Q: What are the two sequences under discussion?

A: The target is a cupredoxin domain-containing protein from Neisseriales, and the binder is a nanobody, numbered here simply by position along its chain.

Target sequence: MFKLNRRGFLSQVATLSAALAGSVVLEQMAQGATERIIRITAKRFEYMPSVVQIKAGESVILELISADVPMGFNLPDLKLRTDVVPGMVARVTIPPQKPREMVFYCDVFCGSGHEDMSGVLKVVA

Starting binder sequence: QVQLVESGGALVQPGGSLRLSCAASGFTFGVAVLRWYRQAPGKEREWVAGMRTTDGYTSYEDSVKGRFTISRDDARNTVYLQMNSLKPEDTAVYYCNVISSGNYWGQGTQVTVSS

This is the structural model for those sequences.
Amino acid sequence: MFKLNRRGFLSQVATLSAALAGSVVLEQMAQGATERIIRITAKRFEYMPSVVQIKAGESVILELISADVPMGFNLPDLKLRTDVVPGMVARVTIPPQKPREMVFYCDVFCGSGHEDMSGVLKVVA
Amino acid sequence: QVQLVESGGALVQPGGSLRLSCAASGFTFGVAVLRWYRQAPGKEREWVAGMRTTDGYTSYEDSVKGRFTISRDDARNTVYLQMNSLKPEDTAVYYCNVISSGNYWGQGTQVTVSS
Repeated sequence: MFKLNRRGFLSQVATLSAALAGSVVLEQMAQGATERIIRITAKRFEYMPSVVQIKAGESVILELISADVPMGFNLPDLKLRTDVVPGMVARVTIPPQKPREMVFYCDVFCGSGHEDMSGVLKVVA
Repeated sequence: QVQLVESGGALVQPGGSLRLSCAASGFTFGVAVLRWYRQAPGKEREWVAGMRTTDGYTSYEDSVKGRFTISRDDARNTVYLQMNSLKPEDTAVYYCNVISSGNYWGQGTQVTVSS
């Protein structure tokens, strides 16, 4: 009986499963939630990319940099904002979302055309 | 599959009015940033007007403020630019731009303001 008993089997499967589960958990974490970073470059008067796509249920860190002048990033649907200052990396964590679309925009005046500086965060299933 | 098609460009006299349309197919606006740009001969493309669908915020380049109005019709999936009190310097190819599931551009429609 190479399956000895439920506890003995689970202990051996748990050891092998802990190694495999550790691998699988790390892959799932790397694919899904806390490890995904999306870089957005702000430059008058555009976010690059202007469409940011994330998967429903994942947690994402947006890293924002300014290529020229101080700007903002406002995502009002989630009540998230940050200043985006040259020479600094701004980080905004997007918690897991259901499928939806949200607008983000610059809320710091950066010159004529500032009013047009917007983008879309799309959460896909 | 996503397409933006502008229409309504024409030759008009100074002081005239024109309404541009931008019909979208392959998506609905929903959450979007709607914009109009123009490009005069020998110049770079410039922003003219914008609208955010989430809060209805509209904005205009200074030279068109009070004369141009951006609007939309969600049932027709169409963006409009109403242009009043047209001037010769408004002569350009006008482009529709939509940021939604992607950043999409139309082909442009020619507006000529001339005596």

Q: Where does the binder sit, and how solid is this picture?

A: Every structure and outcome here is computed by a structure prediction model; none has been tested in the lab. The modelled site combines strand residues, among them the target's K43, E46, V51, E101, V103, S118 and K122, with loop residues such as F45, S50, G113, E115 and D116. It is a mixed surface: greasy patches beside several acidic groups. In the starting design, the binder's R35 forms a salt bridge with the target's D116, and W47 packs on G113 and D116. V31 and V33 cover E101, M102, V103 and S118, while I99 and N103 reach S50. This design is the first "current lead".

Q: Is it correct to say that the variant with V31F and S100G outperforms the current lead in binding the target?

A: In the lead, V31 in CDR1 packs on the target's E101 and M102, while S100 in CDR3 makes only slight contact with V51 and V120. Incorrect; the variant is predicted to do far worse, so the lead stays. The model no longer places it with confidence, leaving no new contacts to read. Phenylalanine is much larger than valine, so crowding at 31 is a possible cause, but the two mutations are not separated.

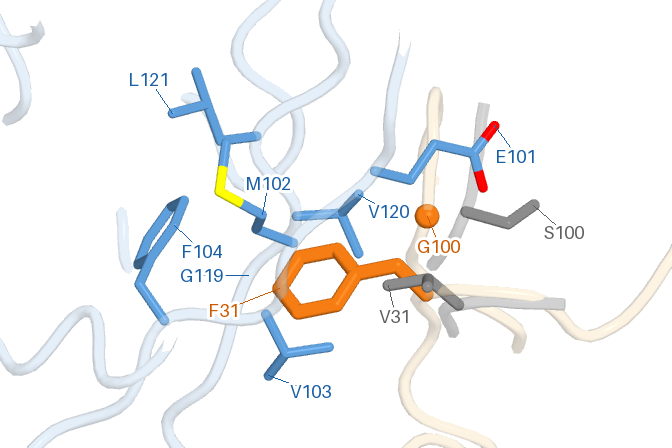
Close-up of V31F and S100G, laid onto the earlier design's pose, with the old side chains gray, the new ones orange and target residues including E101, M102, V51's neighbour-strand residue V120 and V103 blue. Dashes in these pictures mark polar contacts in a single prediction; the description keeps to bonds found in a majority of the models.

Q: Would V31H together with R52Y hurt the binder's grip on the target?

A: V31 packs on E101 and M102, and R52 in CDR2 lies against V103 and Y105. Yes, the predicted binding is much weaker, and the lead is unchanged. Neither new side chain has a dependable position. R52Y removes a positive charge from a binder facing an acidic surface, which may contribute, though V31H could be equally responsible.

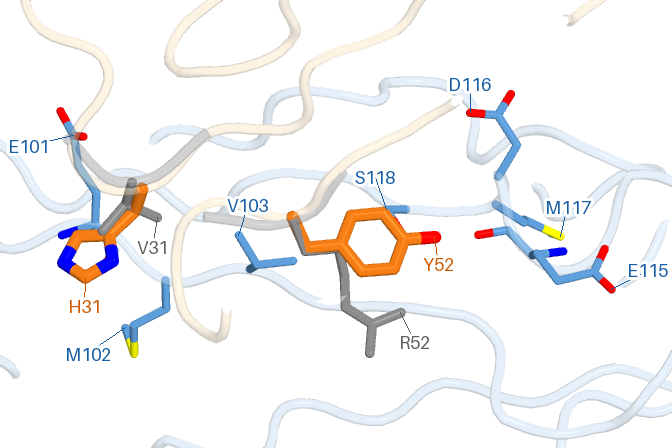
Close-up of V31H and R52Y, laid onto the earlier design's pose, with target residues including E101, M102, V103 and E115.

Q: Would swapping the current lead for the V33L, S100Y variant improve our hit against the target?

A: V33 in CDR1 packs on the target's V103 and S118; S100 grazes V51 and V120. No, it is a large predicted setback, and the lead stays. The model finds no reliable placement for the variant. Both mutations add bulk where the binder already lies close to the target, so a poor fit is a reasonable inference, without saying which one matters more.

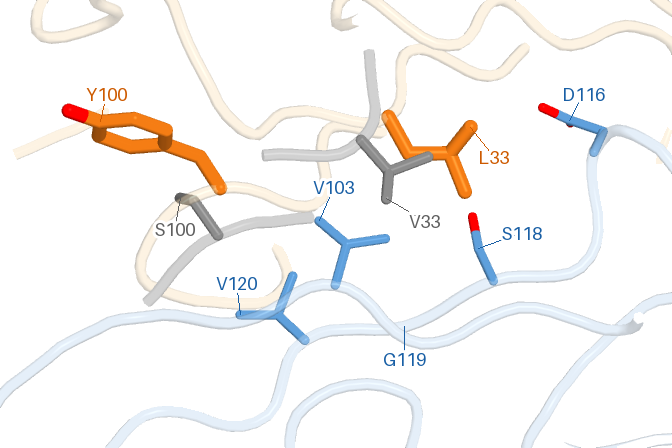
Close-up of V33L and S100Y, with target residues V103, D116, S118, G119 and V120.

Q: Where does the variant with G30T, V33A, Y57P and S100G stand relative to the current lead in binding the target?

A: Beforehand, G30 has no steady contact, V33 packs on V103 and S118, Y57 packs on E115, and S100 only grazes V51 and V120. The variant is predicted to be ahead, and all four mutations carry forward. T30 now hydrogen-bonds to E101 and packs on E101 and V120. A33 keeps only light contact with D116 and S118, P57 still packs on E115, and G100 touches as little as S100 did.

The whole pose also shifts. A32 gains packing on V103 and W47 on S112; R35 trades a hydrogen bond to the backbone of D116 for one to the backbone of F45; V31 loses E101 and M102. Smaller residues at 33 and 100 may permit this closer rearrangement, but the four mutations share the credit.

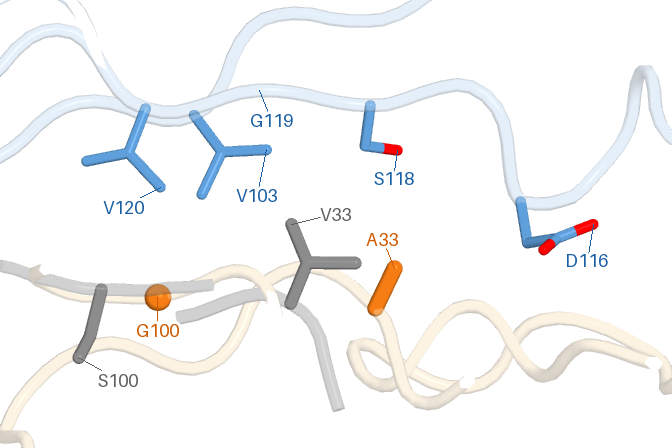
Close-up of V33A and S100G, with target residues V103, D116, S118, G119 and V120.

Q: Is it correct to say that the T30I, A33L, S101R, N103V variant outperforms the current lead in binding the target?

A: T30 bonds to E101, A33 lightly touches D116 and S118, and N103 lightly touches S50 and V51. S101 hydrogen-bonds to E101, and its backbone does the same with K122. Incorrect; it is predicted to fall far behind, and the lead stays. No trustworthy contacts remain. A33L restores bulk at a tight position, one plausible problem among four mutations.

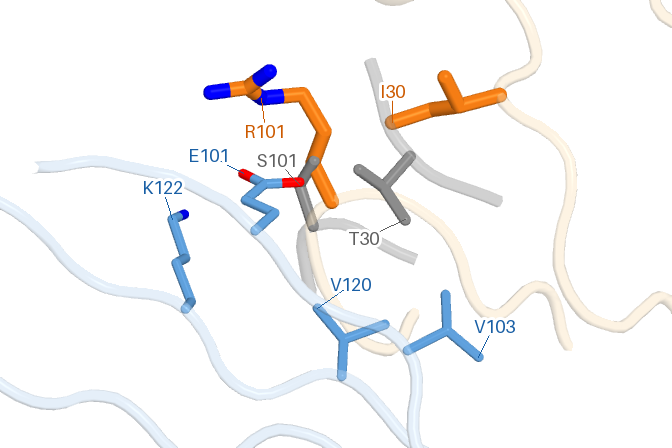
Close-up of T30I and S101R, laid onto the earlier design's pose, with target residues E101, V103, V120 and K122.

Q: Would A32L and M51Y hurt the binder's grip on the target?

A: A32 packs on V103, and M51 in CDR2 makes slight contact with D116. Yes, the model expects much weaker binding, so neither mutation is kept. The docked arrangement becomes uncertain. Leucine is considerably larger than alanine, and the space beside V103 may not accommodate it; M51Y is a second suspect.

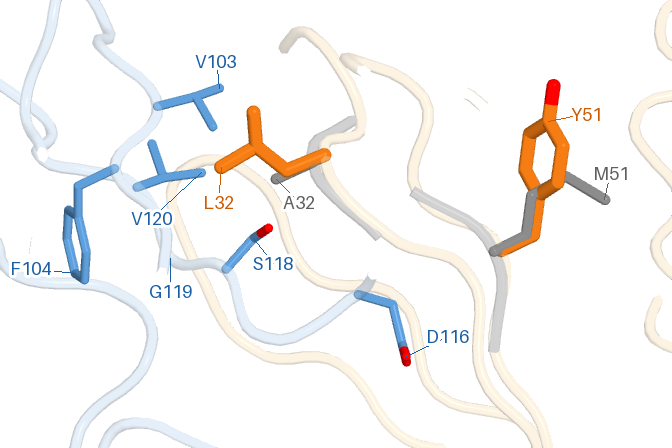
Close-up of A32L and M51Y, laid onto the earlier design's pose, with target residues including V103, F104, D116 and S118.

Q: Would swapping the current lead for the T30S, A32R, A33I, P57R variant improve our hit against the target?

A: T30 bonds to E101, A32 packs on V103, A33 lightly touches D116 and S118, and P57 packs on E115. No, this is a large predicted setback, and the lead stands. The variant has no well-defined placement. A32R and A33I both enlarge small residues at the interface, which may disturb the fit. The extra positive charge does not rescue it, even near acidic residues.

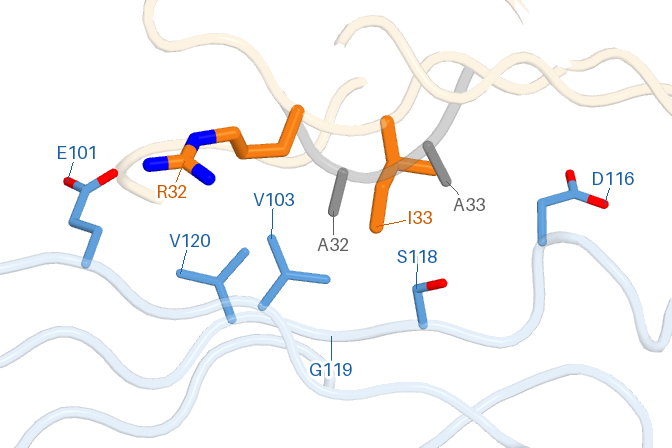
Close-up of A32R and A33I, with target residues including E101, V103, D116 and S118.

Q: Where does the G50M, R52Y variant stand relative to the current lead in binding the target?

A: G50 in CDR2 barely meets D116, while R52 now packs on E115 and D116. The variant is predicted to be far behind, and the lead is retained. Its contacts cannot be read with confidence. Losing arginine's positive charge beside two acidic residues is a likely handicap, but G50M also adds a long side chain, so the blame is shared.

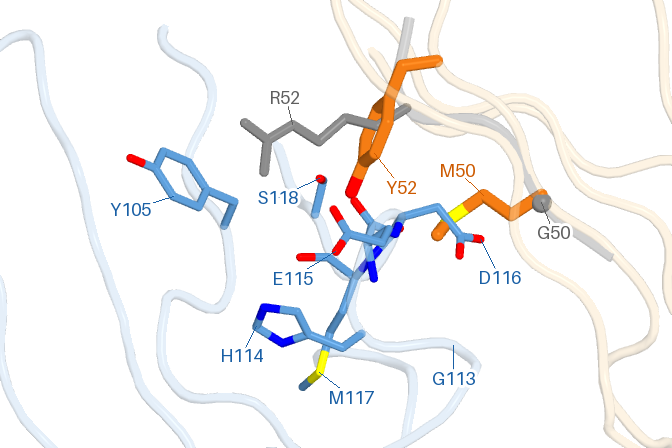
Close-up of G50M and R52Y, laid onto the earlier design's pose, with target residues including Y105, G113, E115 and D116.

Q: Is it correct to say that the G100S, N103S variant outperforms the current lead in binding the target?

A: G100 has slight contact with V51 and V120, and N103 with S50 and V51. Incorrect; the predicted loss is large, and the lead remains. The model is unsure where this variant sits. G100S merely restores the starting residue, though in a shifted pose. Such light contacts do not explain so big a drop.

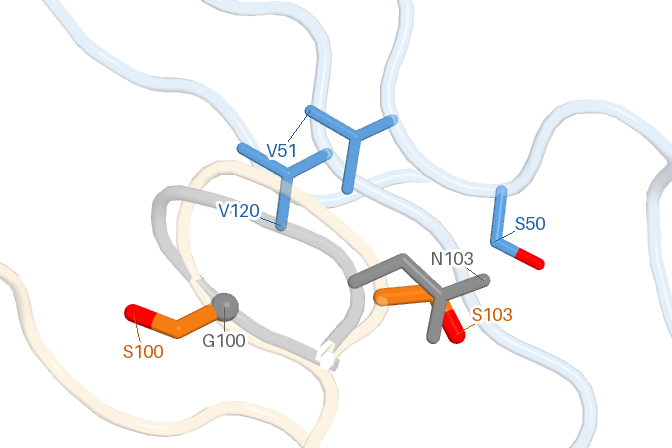
Close-up of G100S and N103S, laid onto the earlier design's pose, with target residues S50, V51 and V120.

Q: Would F29D, G50N, R52A and N103Y together hurt the binder's grip on the target?

A: F29 in CDR1 grazes E101, G50 grazes D116, R52 packs on E115 and D116, and N103 lightly touches S50 and V51. Yes, binding is predicted to weaken greatly, and the lead is unchanged. No settled interface emerges. F29D puts a negative charge near E101 while R52A removes a positive one near E115 and D116; both would be expected to hurt electrostatically, though four mutations are mixed here.

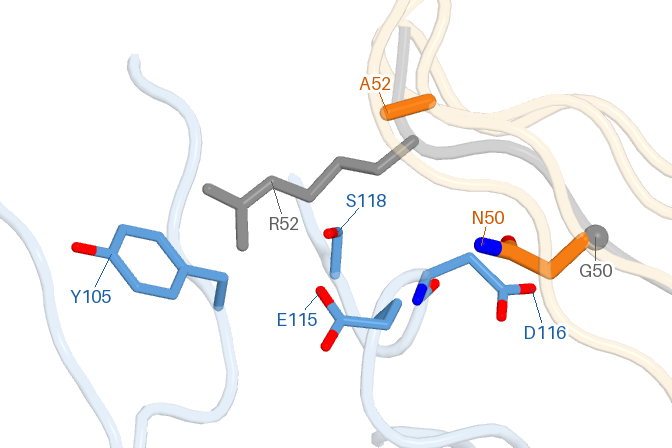
Close-up of G50N and R52A, laid onto the earlier design's pose, with target residues Y105, E115, D116 and S118.

Q: Would swapping the current lead for the A32L, R35N, P57N, G102R variant improve our hit against the target?

A: A32 packs on V103, and P57 packs on E115. R35 hydrogen-bonds to the backbone of F45 and forms a salt bridge with D116; G102 in CDR3 only skims V51. No, it is a marked predicted setback, and nothing is carried forward. The binding pose is left unresolved. Neutral N35 cannot form the salt bridge to D116, probably a real cost, but the other three mutations may add to it.

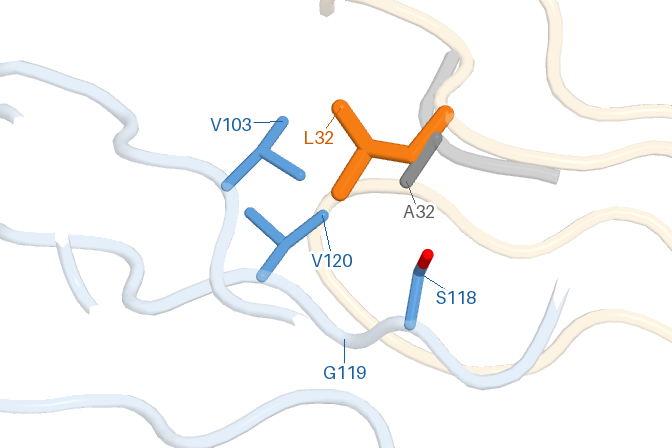
Close-up of A32L, laid onto the earlier design's pose, with target residues V103, S118, G119 and V120.

Q: Where does the A32V, G102L variant stand relative to the current lead in binding the target?

A: A32 packs on V103, and G102 has a slight contact with V51. The variant is predicted to be far behind, so the lead stays. The model cannot settle on its contacts. Both mutations add greasy bulk, and crowding is the simplest inference; even the modest step from alanine to valine may be too much, but G102L prevents a clean test.

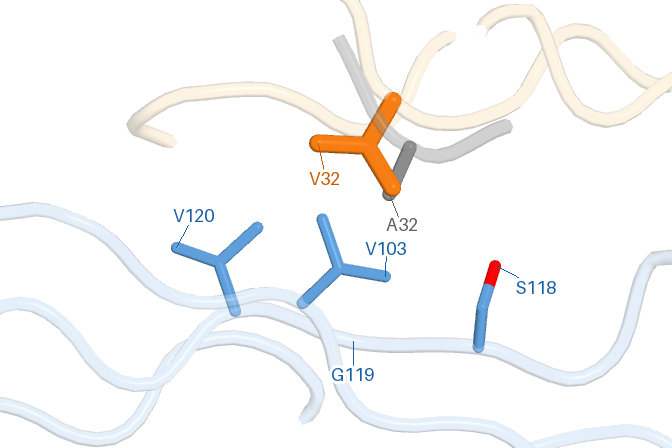
Close-up of A32V, with target residues V103, S118, G119 and V120.

Q: Is it correct to say that the R35G, S59I, I99N, N103G variant outperforms the current lead in binding the target?

A: R35 holds the F45 backbone and D116; S59 in CDR2 packs on E115 and hydrogen-bonds to D116; I99 packs on S50 and G119; N103 lightly touches S50 and V51. Incorrect; it is predicted to be much worse, and the lead stays. No firm interface survives. R35G deletes a charged side chain that pairs with D116, a likely loss, although three other mutations accompany it.

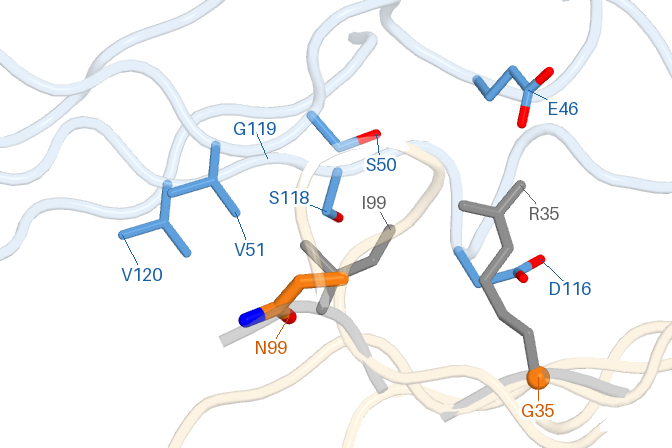
Close-up of R35G and I99N, laid onto the earlier design's pose, with target residues including E46, S50, D116 and G119.

Q: Would F29Y and G50S hurt the binder's grip on the target?

A: Both old residues contribute little directly: F29 grazes E101, and G50 grazes D116. Yes, a large weakening is predicted, and the lead is kept. The variant's placement is uncertain. The changes are chemically modest and the original contacts slight, so the contacts do not account for the size of the drop.

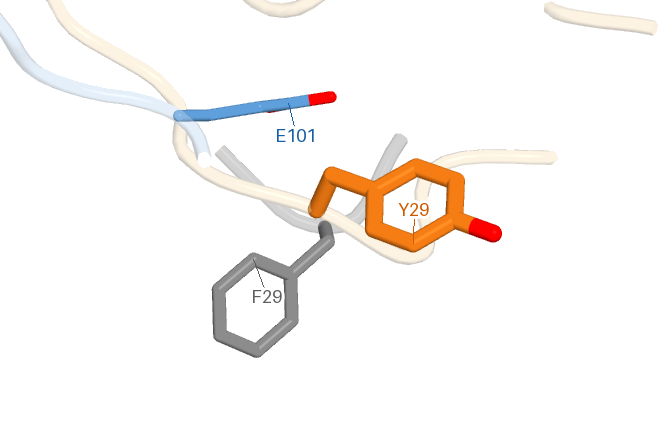
Close-up of F29Y, with target residue E101.

Q: Would swapping the current lead for the F29P, S101E variant improve our hit against the target?

A: F29 grazes E101, while S101 hydrogen-bonds to E101 and, through its backbone, to K122. No, the prediction is a large setback, and the lead stays. The model offers no dependable contacts. S101E places a negative charge close to the target's own E101, so repulsion is a fair inference, with F29P's part unresolved in this variant.

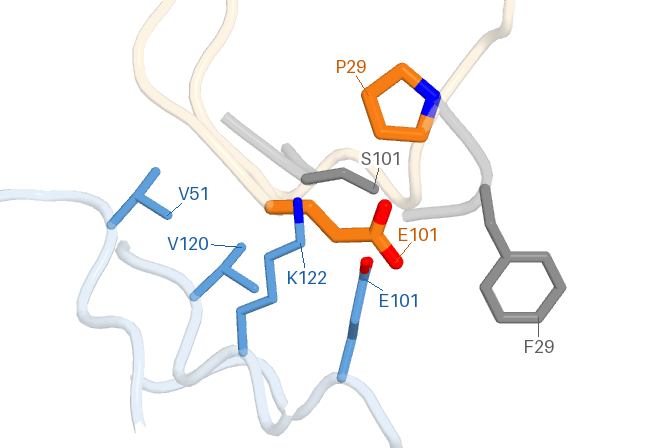
Close-up of F29P and S101E, laid onto the earlier design's pose, with target residues V51, E101, V120 and K122.

Q: Where does the V31F, T54I variant stand relative to the current lead in binding the target?

A: Since the pose shifted, neither V31 nor T54 in CDR2 has a steady contact with the target. The variant is predicted to be behind, and the lead is unchanged. Its new side chains have no confident positions. With no direct contacts lost, the interface offers no clear reason.

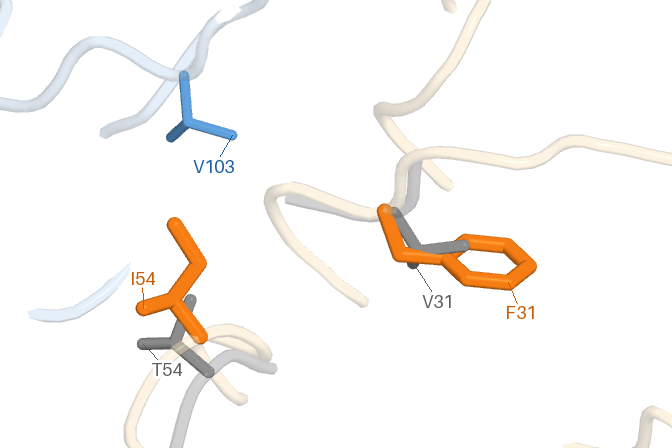
Close-up of V31F and T54I, with target residue V103.

Q: Is it correct to say that the F29P, I99V variant outperforms the current lead in binding the target?

A: F29 has slight contact with E101, and I99 packs on S50 and G119. Correct; it is predicted to outperform the lead, and both mutations carry forward. P29 still grazes E101, while V99 keeps S50 but gives up G119. V99 is slightly smaller and still greasy, so it can plausibly do a similar job, but these contacts do not explain the gain. F29P's presence here also makes S101E the likelier culprit in the earlier pairing.

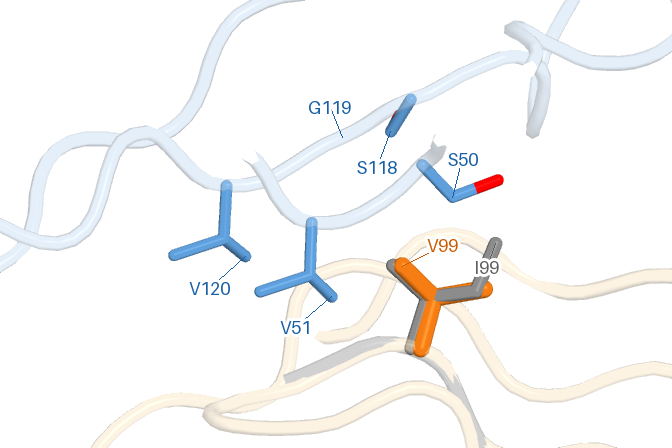
Close-up of I99V, with target residues including S50, V51, S118 and G119.

Q: Would A32S and P57I hurt the binder's grip on the target?

A: A32 packs on V103, and P57 packs on E115. No, the model predicts improved binding, and both mutations are adopted. S32 keeps the V103 contact and adds a hydrogen bond to S118; I57 still packs on E115. Elsewhere, N103 gains a hydrogen bond to S50, while T30 loses its packing on V120 and V99 its packing on S50. Serine adds polarity with little bulk, which probably suits this spot, but P57I may share the credit.

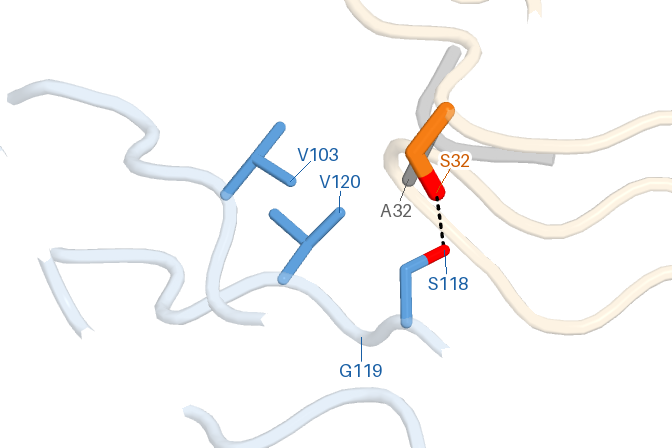
Close-up of A32S, with target residues V103, S118, G119 and V120.

Q: Which design is best overall?

A: This latest variant is, with a large predicted improvement over the start. It carries F29P, G30T, A32S, V33A, Y57I, I99V and S100G, and its modelled interface is moderately confident.

Final binder sequence: QVQLVESGGALVQPGGSLRLSCAASGFTPTVSALRWYRQAPGKEREWVAGMRTTDGITSYEDSVKGRFTISRDDARNTVYLQMNSLKPEDTAVYYCNVVGSGNYWGQGTQVTVSS

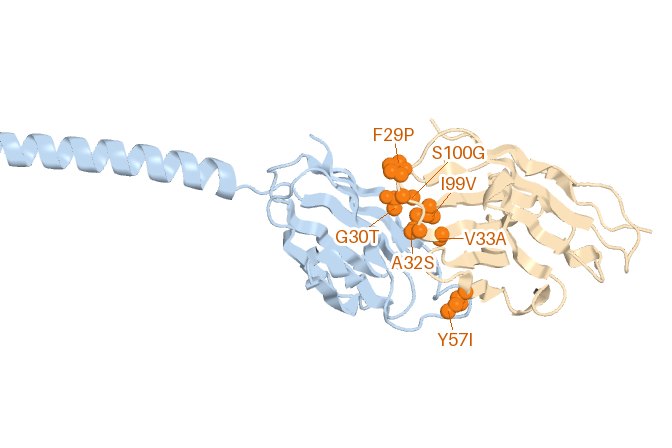
The whole final complex, with the target pale blue, the binder pale orange and the side chains that differ from the start shown as orange spheres.

Q: What does this target want from a binder?

A: The predictions favor positive charge against the acidic loop. R35 reaches the F45 backbone and D116, and R52 forms a salt bridge with E115; every variant replacing either arginine falls far behind, always alongside other mutations. W47, which packs on F45, S112 and G113 and hydrogen-bonds to D116, is never varied, so its importance is inferred from contacts alone.

Beside V103 and S118, small residues look best. Position 32 favors serine, while leucine, valine and arginine appear only in losing variants. Position 33 favors alanine over leucine or isoleucine. At the edge near E101 and K122, small polar T30 and S101 serve well; a charged residue at 101 is best avoided, whether arginine or glutamate. N103 is worth keeping for its bond to S50, since all four replacements sit in losing combinations.

Other positions need more caution. Position 57 accepts proline or isoleucine against E115, but arginine and asparagine occur only in losing variants. G50 and G102 also look best left alone, though their contacts are too slight to say why. V31F loses twice, each time with a partner. Because the mutations always came in groups, these are leanings to test one at a time, not settled rules.